# Refining a minibinder against a DUF2007 protein

The target is a DUF2007 domain-containing protein from Thermithiobacillus. Its binding site spans two helices, nearby loops and an aromatic patch toward the C-terminus.

Target sequence: MRKIYQAANLFEAQILRDRLEAAHLRAEVFNAHAHSAAGALPVTEIYPEVWILEDNDWDLALRVLGEYQAELQAGNQCERRCQKCGEMVPGNFASCWNCGTELAEDC

The binder has 77 residues and three helices, and starts as: DSFFRFLRRLLRFVDKSPNSRRVRRIKKIIKRMMKIASKLSPEQRRRLRKKFYEYFDYILYLIRKLEKELADDHDDQ

The predicted pose of the binder on its target:
Amino acid sequence: MRKIYQAANLFEAQILRDRLEAAHLRAEVFNAHAHSAAGALPVTEIYPEVWILEDNDWDLALRVLGEYQAELQAGNQCERRCQKCGEMVPGNFASCWNCGTELAEDC
Amino acid sequence: DSFFRFLRRLLRFVDKSPNSRRVRRIKKIIKRMMKIASKLSPEQRRRLRKKFYEYFDYILYLIRKLEKELADDHDDQ
């Protein structure tokens, strides 16, 4: 097995693992106890790692990683308030995540 | 289903944090994803998984802001 990514926090590692598993690639997260995004800062400089279990999956796993990184780069540049429910919605969403109201324009 | 197990794991993880406005928003988003997904078949969930990635990206954005706030664990001017 082979390390493909060092995540900034446990949530990032788990989300990337989920994307890999959705593509039918076996992946594991190591150093999961090093920190928690929701409850604590990293205690050390040891970060969660995402590993691909099957070496033959490497090229497909790199494609999944590349798509993930591209989506993050294209992600939230602004937020706007839903006119119906008042929740903050990322500018790249076509509709409110809370109430489903379509939002007229991107930021 | 592995998608629901993943969402429940995330929700439990966030529940351990102090109940701030940002934490409440993260919880709401996760609960909304679970509600939407519960109306879909496992096949529909697989086909629509890329749609849910927009939600995950927003959750990561909010988590990074939360981590920065905790790292600055002092009054900010």

Initially, binder helix 1 lies against target Phe11 and Ile15, helix 2 meets target Trp97, and helix 3 spans both areas. All structures and binding outcomes here are computed, not measured. Each step makes one or more swaps in the current lead, the best design so far.

1. The p.Tyr61Ile variant gains predicted affinity. On helix 3, the tyrosine rests against target Asn76, while isoleucine also reaches Leu72 and Gly75. The compact, branched side chain probably fits this target helix better. The swap is kept.

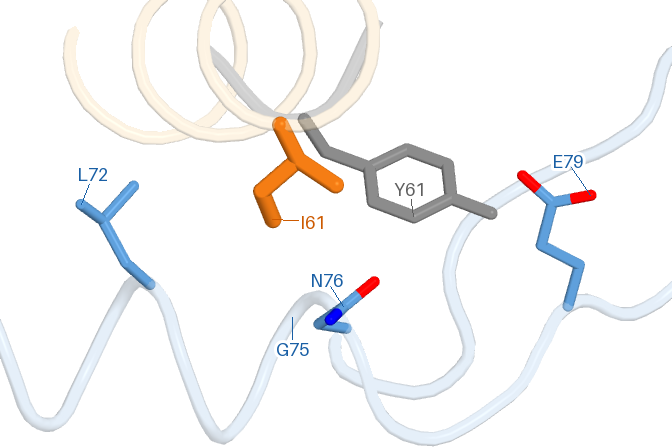
The p.Tyr61Ile swap, old side chain gray and new orange, with target Leu72, Gly75 and Asn76 in blue. These views use one predicted model apiece and draw its polar contacts as dashes; the text follows the consensus of the predictions, so the two can differ.

2. In the model, p.Arg21Met/p.Ile29Ser/p.Tyr58Thr appears to compromise binding severely. No reliable complex emerges, and the lead stands. Binder Ile29 and Tyr58 both touch target Trp97 in the lead, and Tyr58 hydrogen-bonds to target Glu79. Small polar replacements may leave the aromatic patch uncovered.

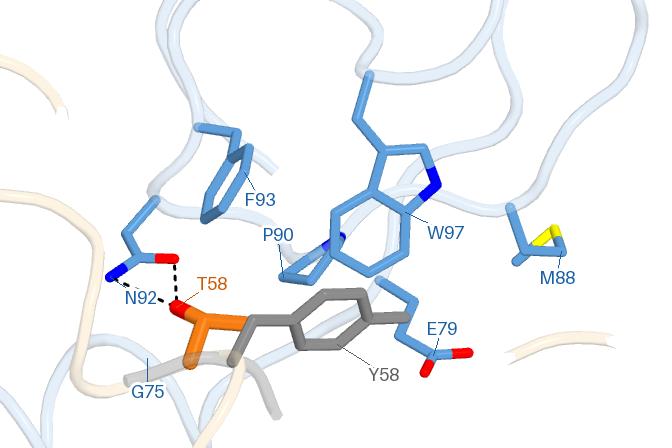
The p.Tyr58Thr swap near target Glu79, Pro90, Phe93 and Trp97.

3. The predicted effect of p.Phe13Tyr/p.Leu60Arg/p.Lys65Ala on binding is strongly detrimental. The variant finds no convincing position and is dropped. Binder Leu60 sits against target Glu12, Ile15 and Tyr68, a partly hydrophobic spot where a long, charged arginine may fit poorly.

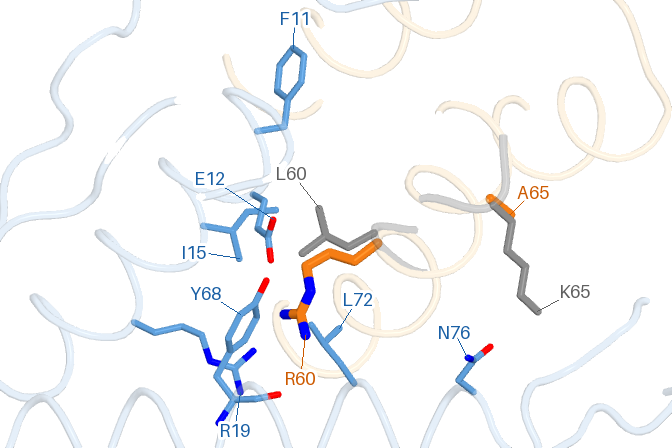
The p.Leu60Arg/p.Lys65Ala swaps, overlaid on the earlier pose, with target Glu12, Ile15, Tyr68 and Asn76.

4. After p.Arg49Tyr/p.Arg64Lys/p.Lys65Glu, the binder is expected to hold on far more loosely than the current lead, which stays. The lead's Arg49 and Arg64 form salt bridges with target Asp18 and Glu12, respectively. Reduced positive charge may be responsible, but the new structure is too uncertain to tell.

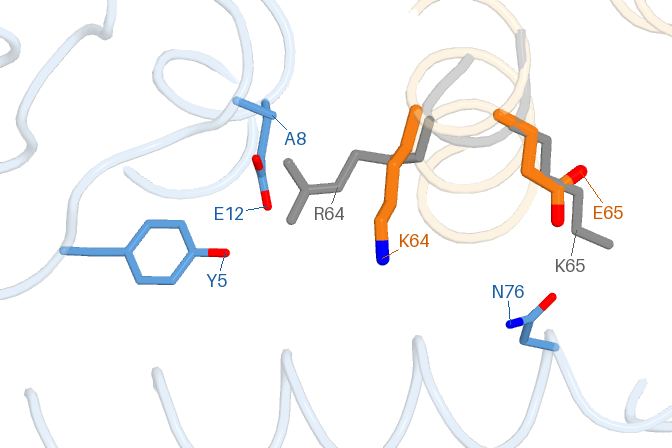
The p.Arg64Lys/p.Lys65Glu swaps, overlaid on the earlier pose, with target Tyr5, Glu12 and Asn76.

5. The p.Arg9Phe/p.Leu10Val/p.Tyr55Trp variant loses predicted affinity and is set aside. Binder Phe9 reaches target Leu10, and binder Val10 still meets target Phe11. However, tryptophan lacks the tyrosine's hydrogen bond to the target Trp97 backbone, and binder Phe56 leaves target Ile15. Either loss could contribute.

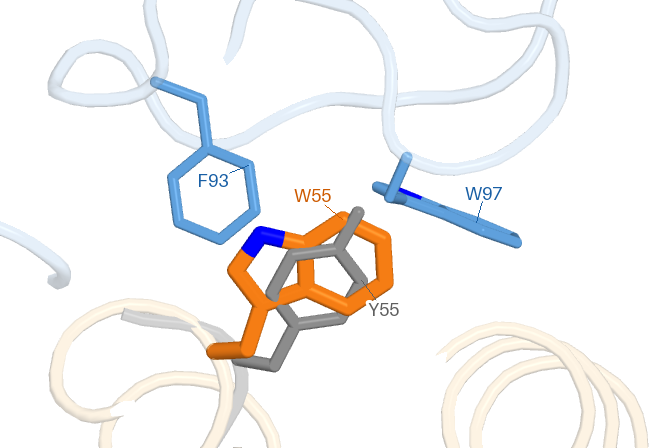
The p.Tyr55Trp swap beside target Phe93 and Trp97.

6. In the model, p.Glu54Gln appears to boost binding. Both side chains lie against target Phe93, but glutamine adds a hydrogen bond to the target Asn92 backbone. Its amide can donate a hydrogen bond where a carboxylate cannot, which may explain the gain. It joins the lead.

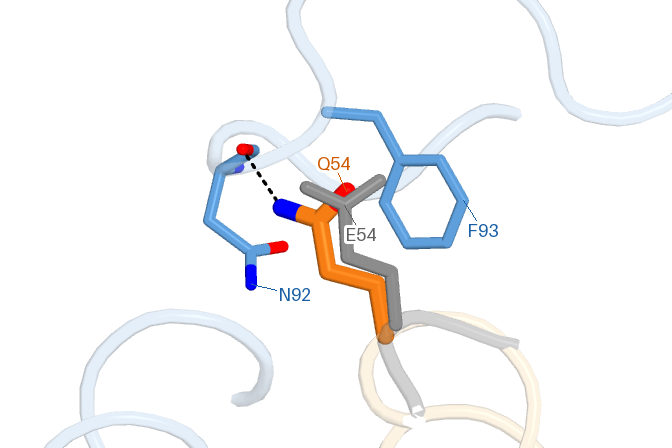
The p.Glu54Gln swap beside target Asn92 and Phe93.

7. The computed effect of p.Arg9Phe/p.Lys28Glu/p.Leu60Tyr on binding is very unfavorable. No dependable complex forms, and the swaps are discarded. Binder Lys28 pairs with target Glu87, so reversing its charge probably brings repulsion, while tyrosine may crowd position 60.

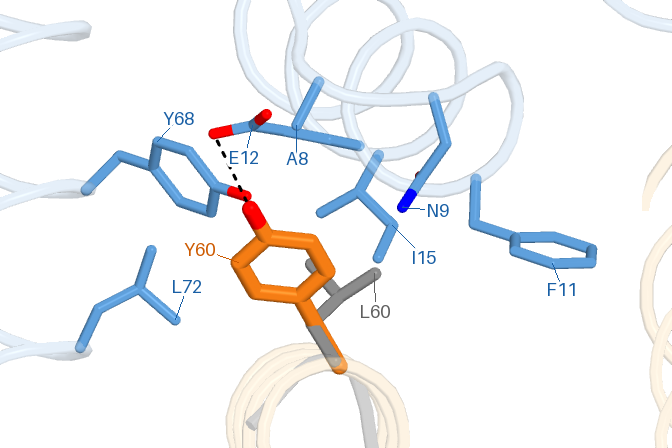
The p.Leu60Tyr swap among target Phe11, Glu12, Ile15 and Tyr68.

8. After p.Arg32Thr/p.Asp57Val/p.Leu60Val, the binder is predicted to grip more tightly than the current lead, and replaces it. Binder Asp57 pairs with target Arg19 but sits near the like-charged Glu71; valine instead nestles against target Tyr68, Glu71 and Leu72, plausibly easing repulsion. Binder Val60 retains target Phe11 and Glu12, and binder Thr32 retains target Trp97. No single swap can claim the gain.

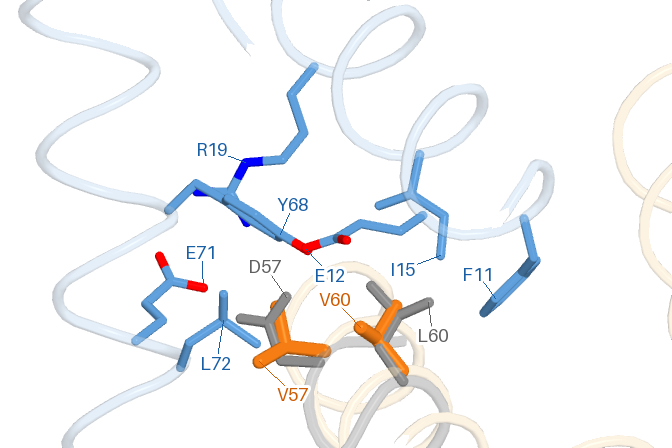
The p.Asp57Val/p.Leu60Val swaps with target Phe11, Tyr68, Glu71 and Leu72.

9. The p.Tyr55Ile variant loses modelled affinity, so tyrosine stays. Isoleucine still touches target Phe93 and Trp97, but the hydrogen bond to the Trp97 backbone disappears, as does binder Gln54's bond to target Asn92. Tyrosine's shape and hydroxyl may seat this region better.

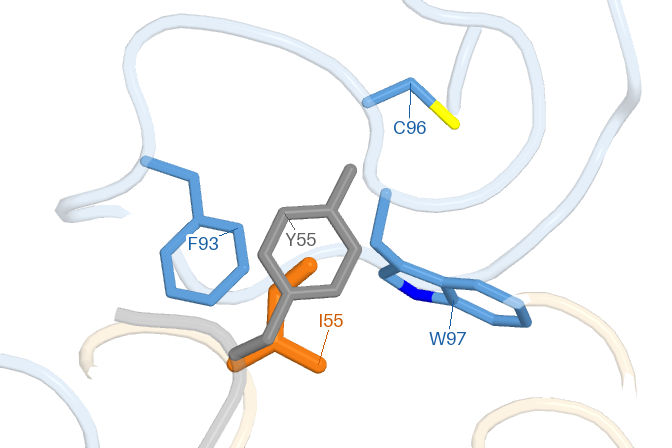
The p.Tyr55Ile swap with target Phe93, Cys96 and Trp97.

10. In the prediction, p.Ile63Val appears to weaken binding and is rejected. Binder Ile63 presses on target Phe11, whereas valine only grazes target Asn9. One carbon smaller, it seems unable to reach the ring.

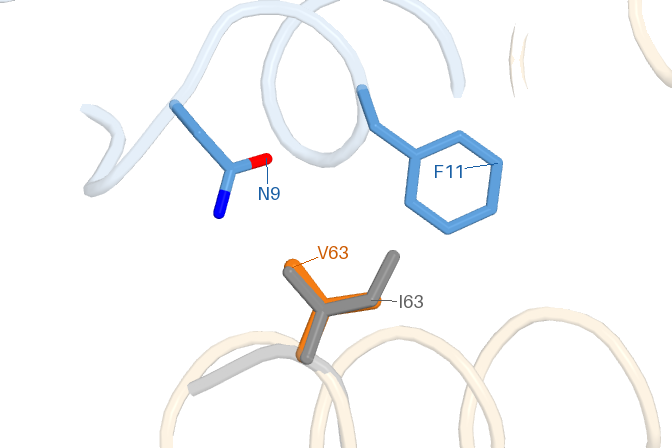
The p.Ile63Val swap near target Asn9 and Phe11.

11. The modelled effect of p.Gln54Val/p.Tyr55Val/p.Ile61Lys on binding is severely detrimental, and the lead is unchanged. With no trustworthy pose, the cause is uncertain. Valine side chains cannot hydrogen-bond to the target Asn92 and Trp97 backbones, and lysine would put a charge beside target Leu72.

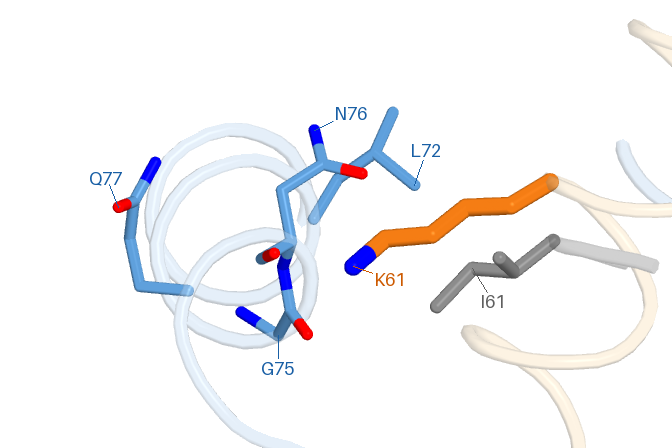
The p.Ile61Lys swap with target Leu72, Gly75 and Asn76.

12. After p.Arg9Leu/p.Leu10Gly/p.Glu67Gln, the binder is expected to hold on more tightly than the current lead, and all three carry forward. Binder Leu9 settles against target Leu10, Phe11 and Gln14, where arginine hardly made contact. Binder Gln67 keeps the hydrogen bond to target Asn9 and adds one to the Ala8 backbone. These gains may outweigh glycine's faint contact with target Phe11 and the loss of binder Tyr55's hydrogen bond.

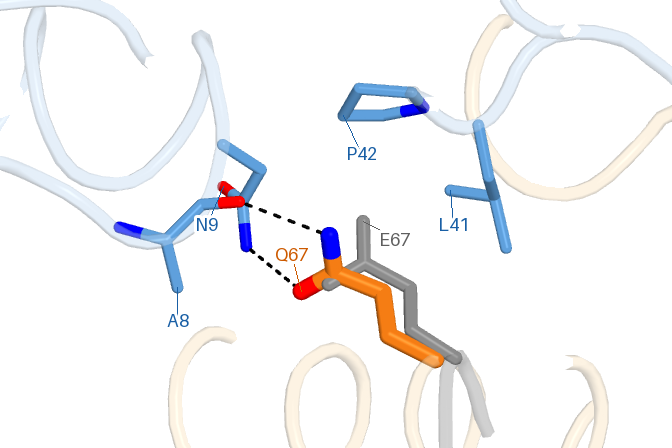
The p.Glu67Gln swap among target Ala8, Asn9, Leu41 and Pro42.

13. The p.Lys16Ala/p.Ile63Val/p.Asp72Ala variant loses computed affinity and is dropped. Binder Lys16 and Asp72 have little or no target contact to lose. Valine again misses target Phe11, making it the likeliest cause given step 10, though binder Tyr53 also loses contacts with target Asp18.

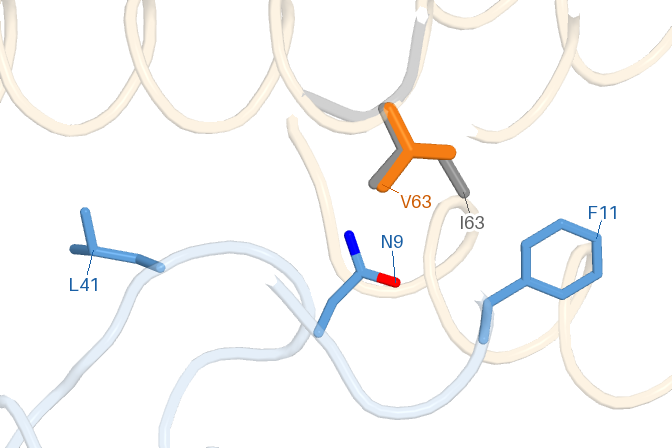
The p.Ile63Val swap with target Asn9, Phe11 and Leu41.

14. In the model, p.Arg49Tyr/p.Gln54Phe/p.Gln67Leu appears to damage binding badly. The variant cannot be placed reliably and goes no further. It removes the side chains that bond to target Asp18, Asn92, Ala8 and Asn9, and greasier replacements probably cannot compensate.

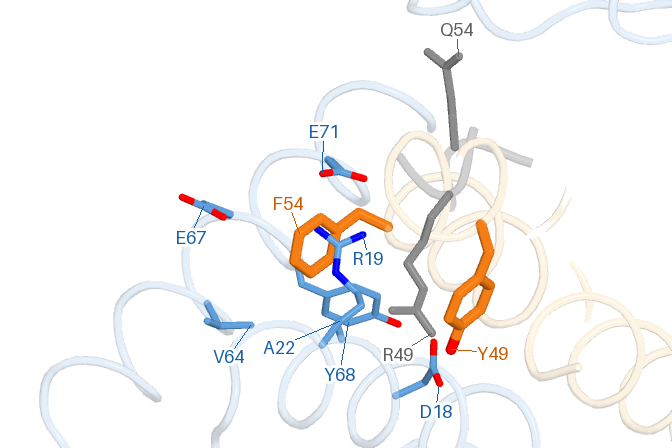
The p.Arg49Tyr/p.Gln54Phe swaps, overlaid on the earlier pose, with target Asp18, Arg19, Ala22 and Tyr68.

15. The predicted effect of p.Thr32Arg on binding is about neutral, so threonine stays. Contact with target Trp97 is traded for a hydrogen bond to the target Asn98 backbone. This reversal suggests that step 8 owes more to its valines.

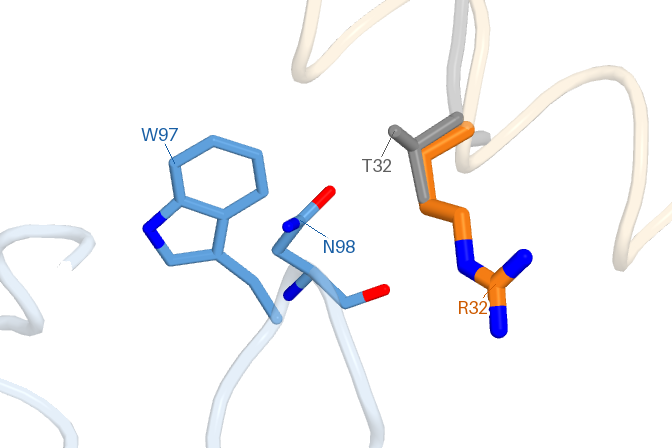
The p.Thr32Arg swap beside target Trp97 and Asn98.

16. After p.Arg25Ile/p.Tyr53Met/p.Ile61Leu, the binder is predicted to hold on more loosely than the current lead, which remains. Binder position 25 loses its salt bridge to target Glu79 and its contact with Met88, while position 53 loses its hydrogen bonds to target Asp18. Binder Leu61 keeps isoleucine's partners, so it seems less likely to be responsible.

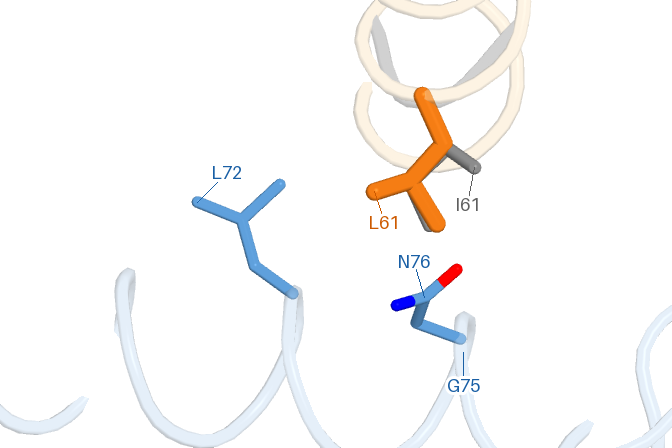
The p.Ile61Leu swap with target Leu72, Gly75 and Asn76.

17. The p.Phe6Ile/p.Phe13Met/p.Tyr53Arg variant gains predicted affinity and becomes the lead. Binder Ile6 and Met13 both pick up target Phe11, and the methionine also reaches target Leu41. Target Asp18 loses its bonds to binder Tyr53 and Arg49 but gains one to binder Ser2. Better helix 1 packing may offset placing binder Arg53 near the like-charged target Arg19.

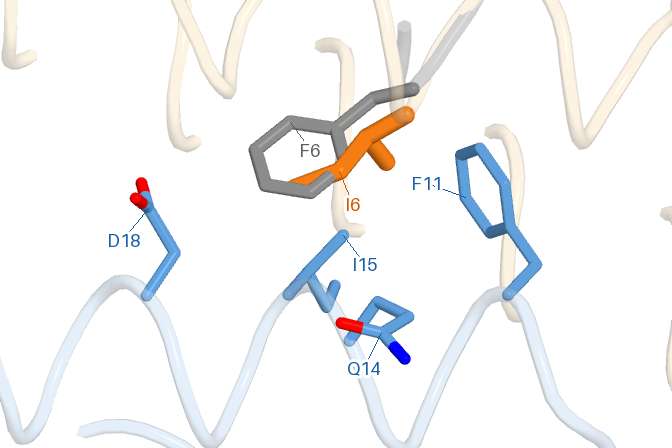
The p.Phe6Ile swap among target Phe11, Gln14, Ile15 and Asp18.

18. As modelled, p.Phe56Leu/p.Arg64Lys/p.Leu70His appears roughly neutral and is not adopted. Binder Leu56 keeps target Ile15 but loses Phe11. Binder Lys64 gives up a hydrogen bond to target Tyr5 yet preserves the salt bridge to Glu12, perhaps the more important link. Binder position 70 has little contact to lose.

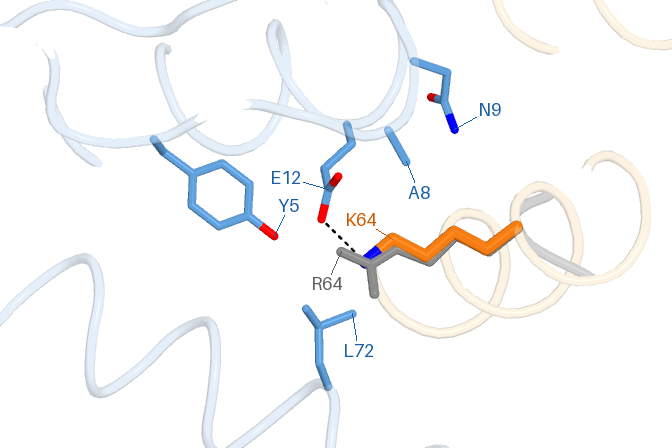
The p.Arg64Lys swap with target Tyr5, Ala8 and Glu12.

19. The computed effect of p.Met13Ile on binding is essentially neutral, and methionine stays. Isoleucine keeps target Phe11 and exchanges target Asn9 and Leu41 for Leu10, suggesting that either hydrophobic side chain serves here.

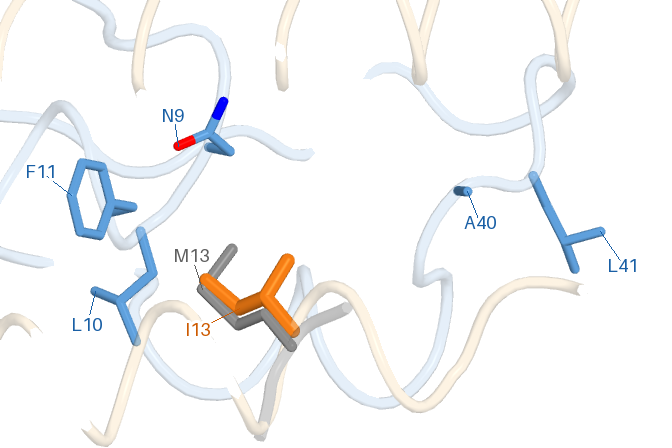
The p.Met13Ile swap near target Asn9, Leu10, Phe11 and Leu41.

The best design comes from step 17. It has a confidently modelled interface and is predicted to bind far better than the start, combining the swaps of steps 1, 6, 8, 12 and 17.

Final sequence: DSFFRILRLGLRMVDKSPNSRRVRRIKKIIKTMMKIASKLSPEQRRRLRKKFRQYFVYIVILIRKLQKELADDHDDQ

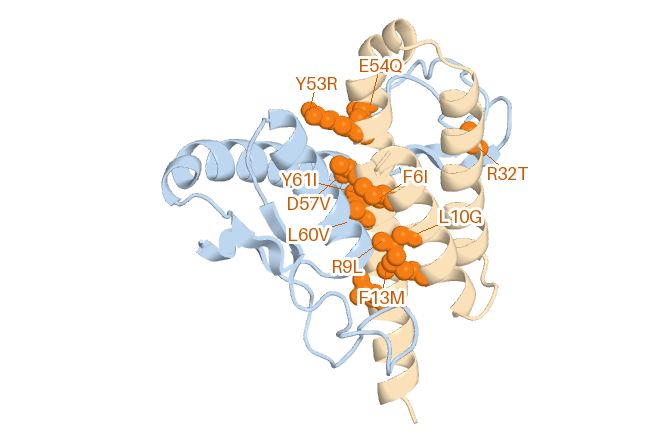
The final complex, target pale blue and binder pale orange, with side chains changed from the start as orange spheres.

## What this target wants

The predictions favor hydrophobic cover around target Phe11 and Ile15, supplied by binder Ile6, Met13, Phe56, Ile59, Val60 and Ile63. Along the target helix bearing Leu72, they favor compact, branched residues at binder positions 57 and 61. Binder Tyr55 and Tyr58 cover target Phe93 and Trp97, with binder Ile29 also meeting the tryptophan.

Around these patches, the favored designs carry glutamine at binder positions 54 and 67. They also keep positive side chains at 25, 28 and 64, facing target Glu79, Glu87 and Glu12, respectively. Binder position 13 tolerates isoleucine, and 32 accepts threonine or arginine.

Single swaps argue against valine at binder position 63 and isoleucine at 55. Less directly, because the swaps come in groups, the predictions disfavor arginine or tyrosine at 60, lysine at 61, small polar residues at 29 and 58, hydrophobic replacements for the two glutamines, and breaking helix 2's salt bridges.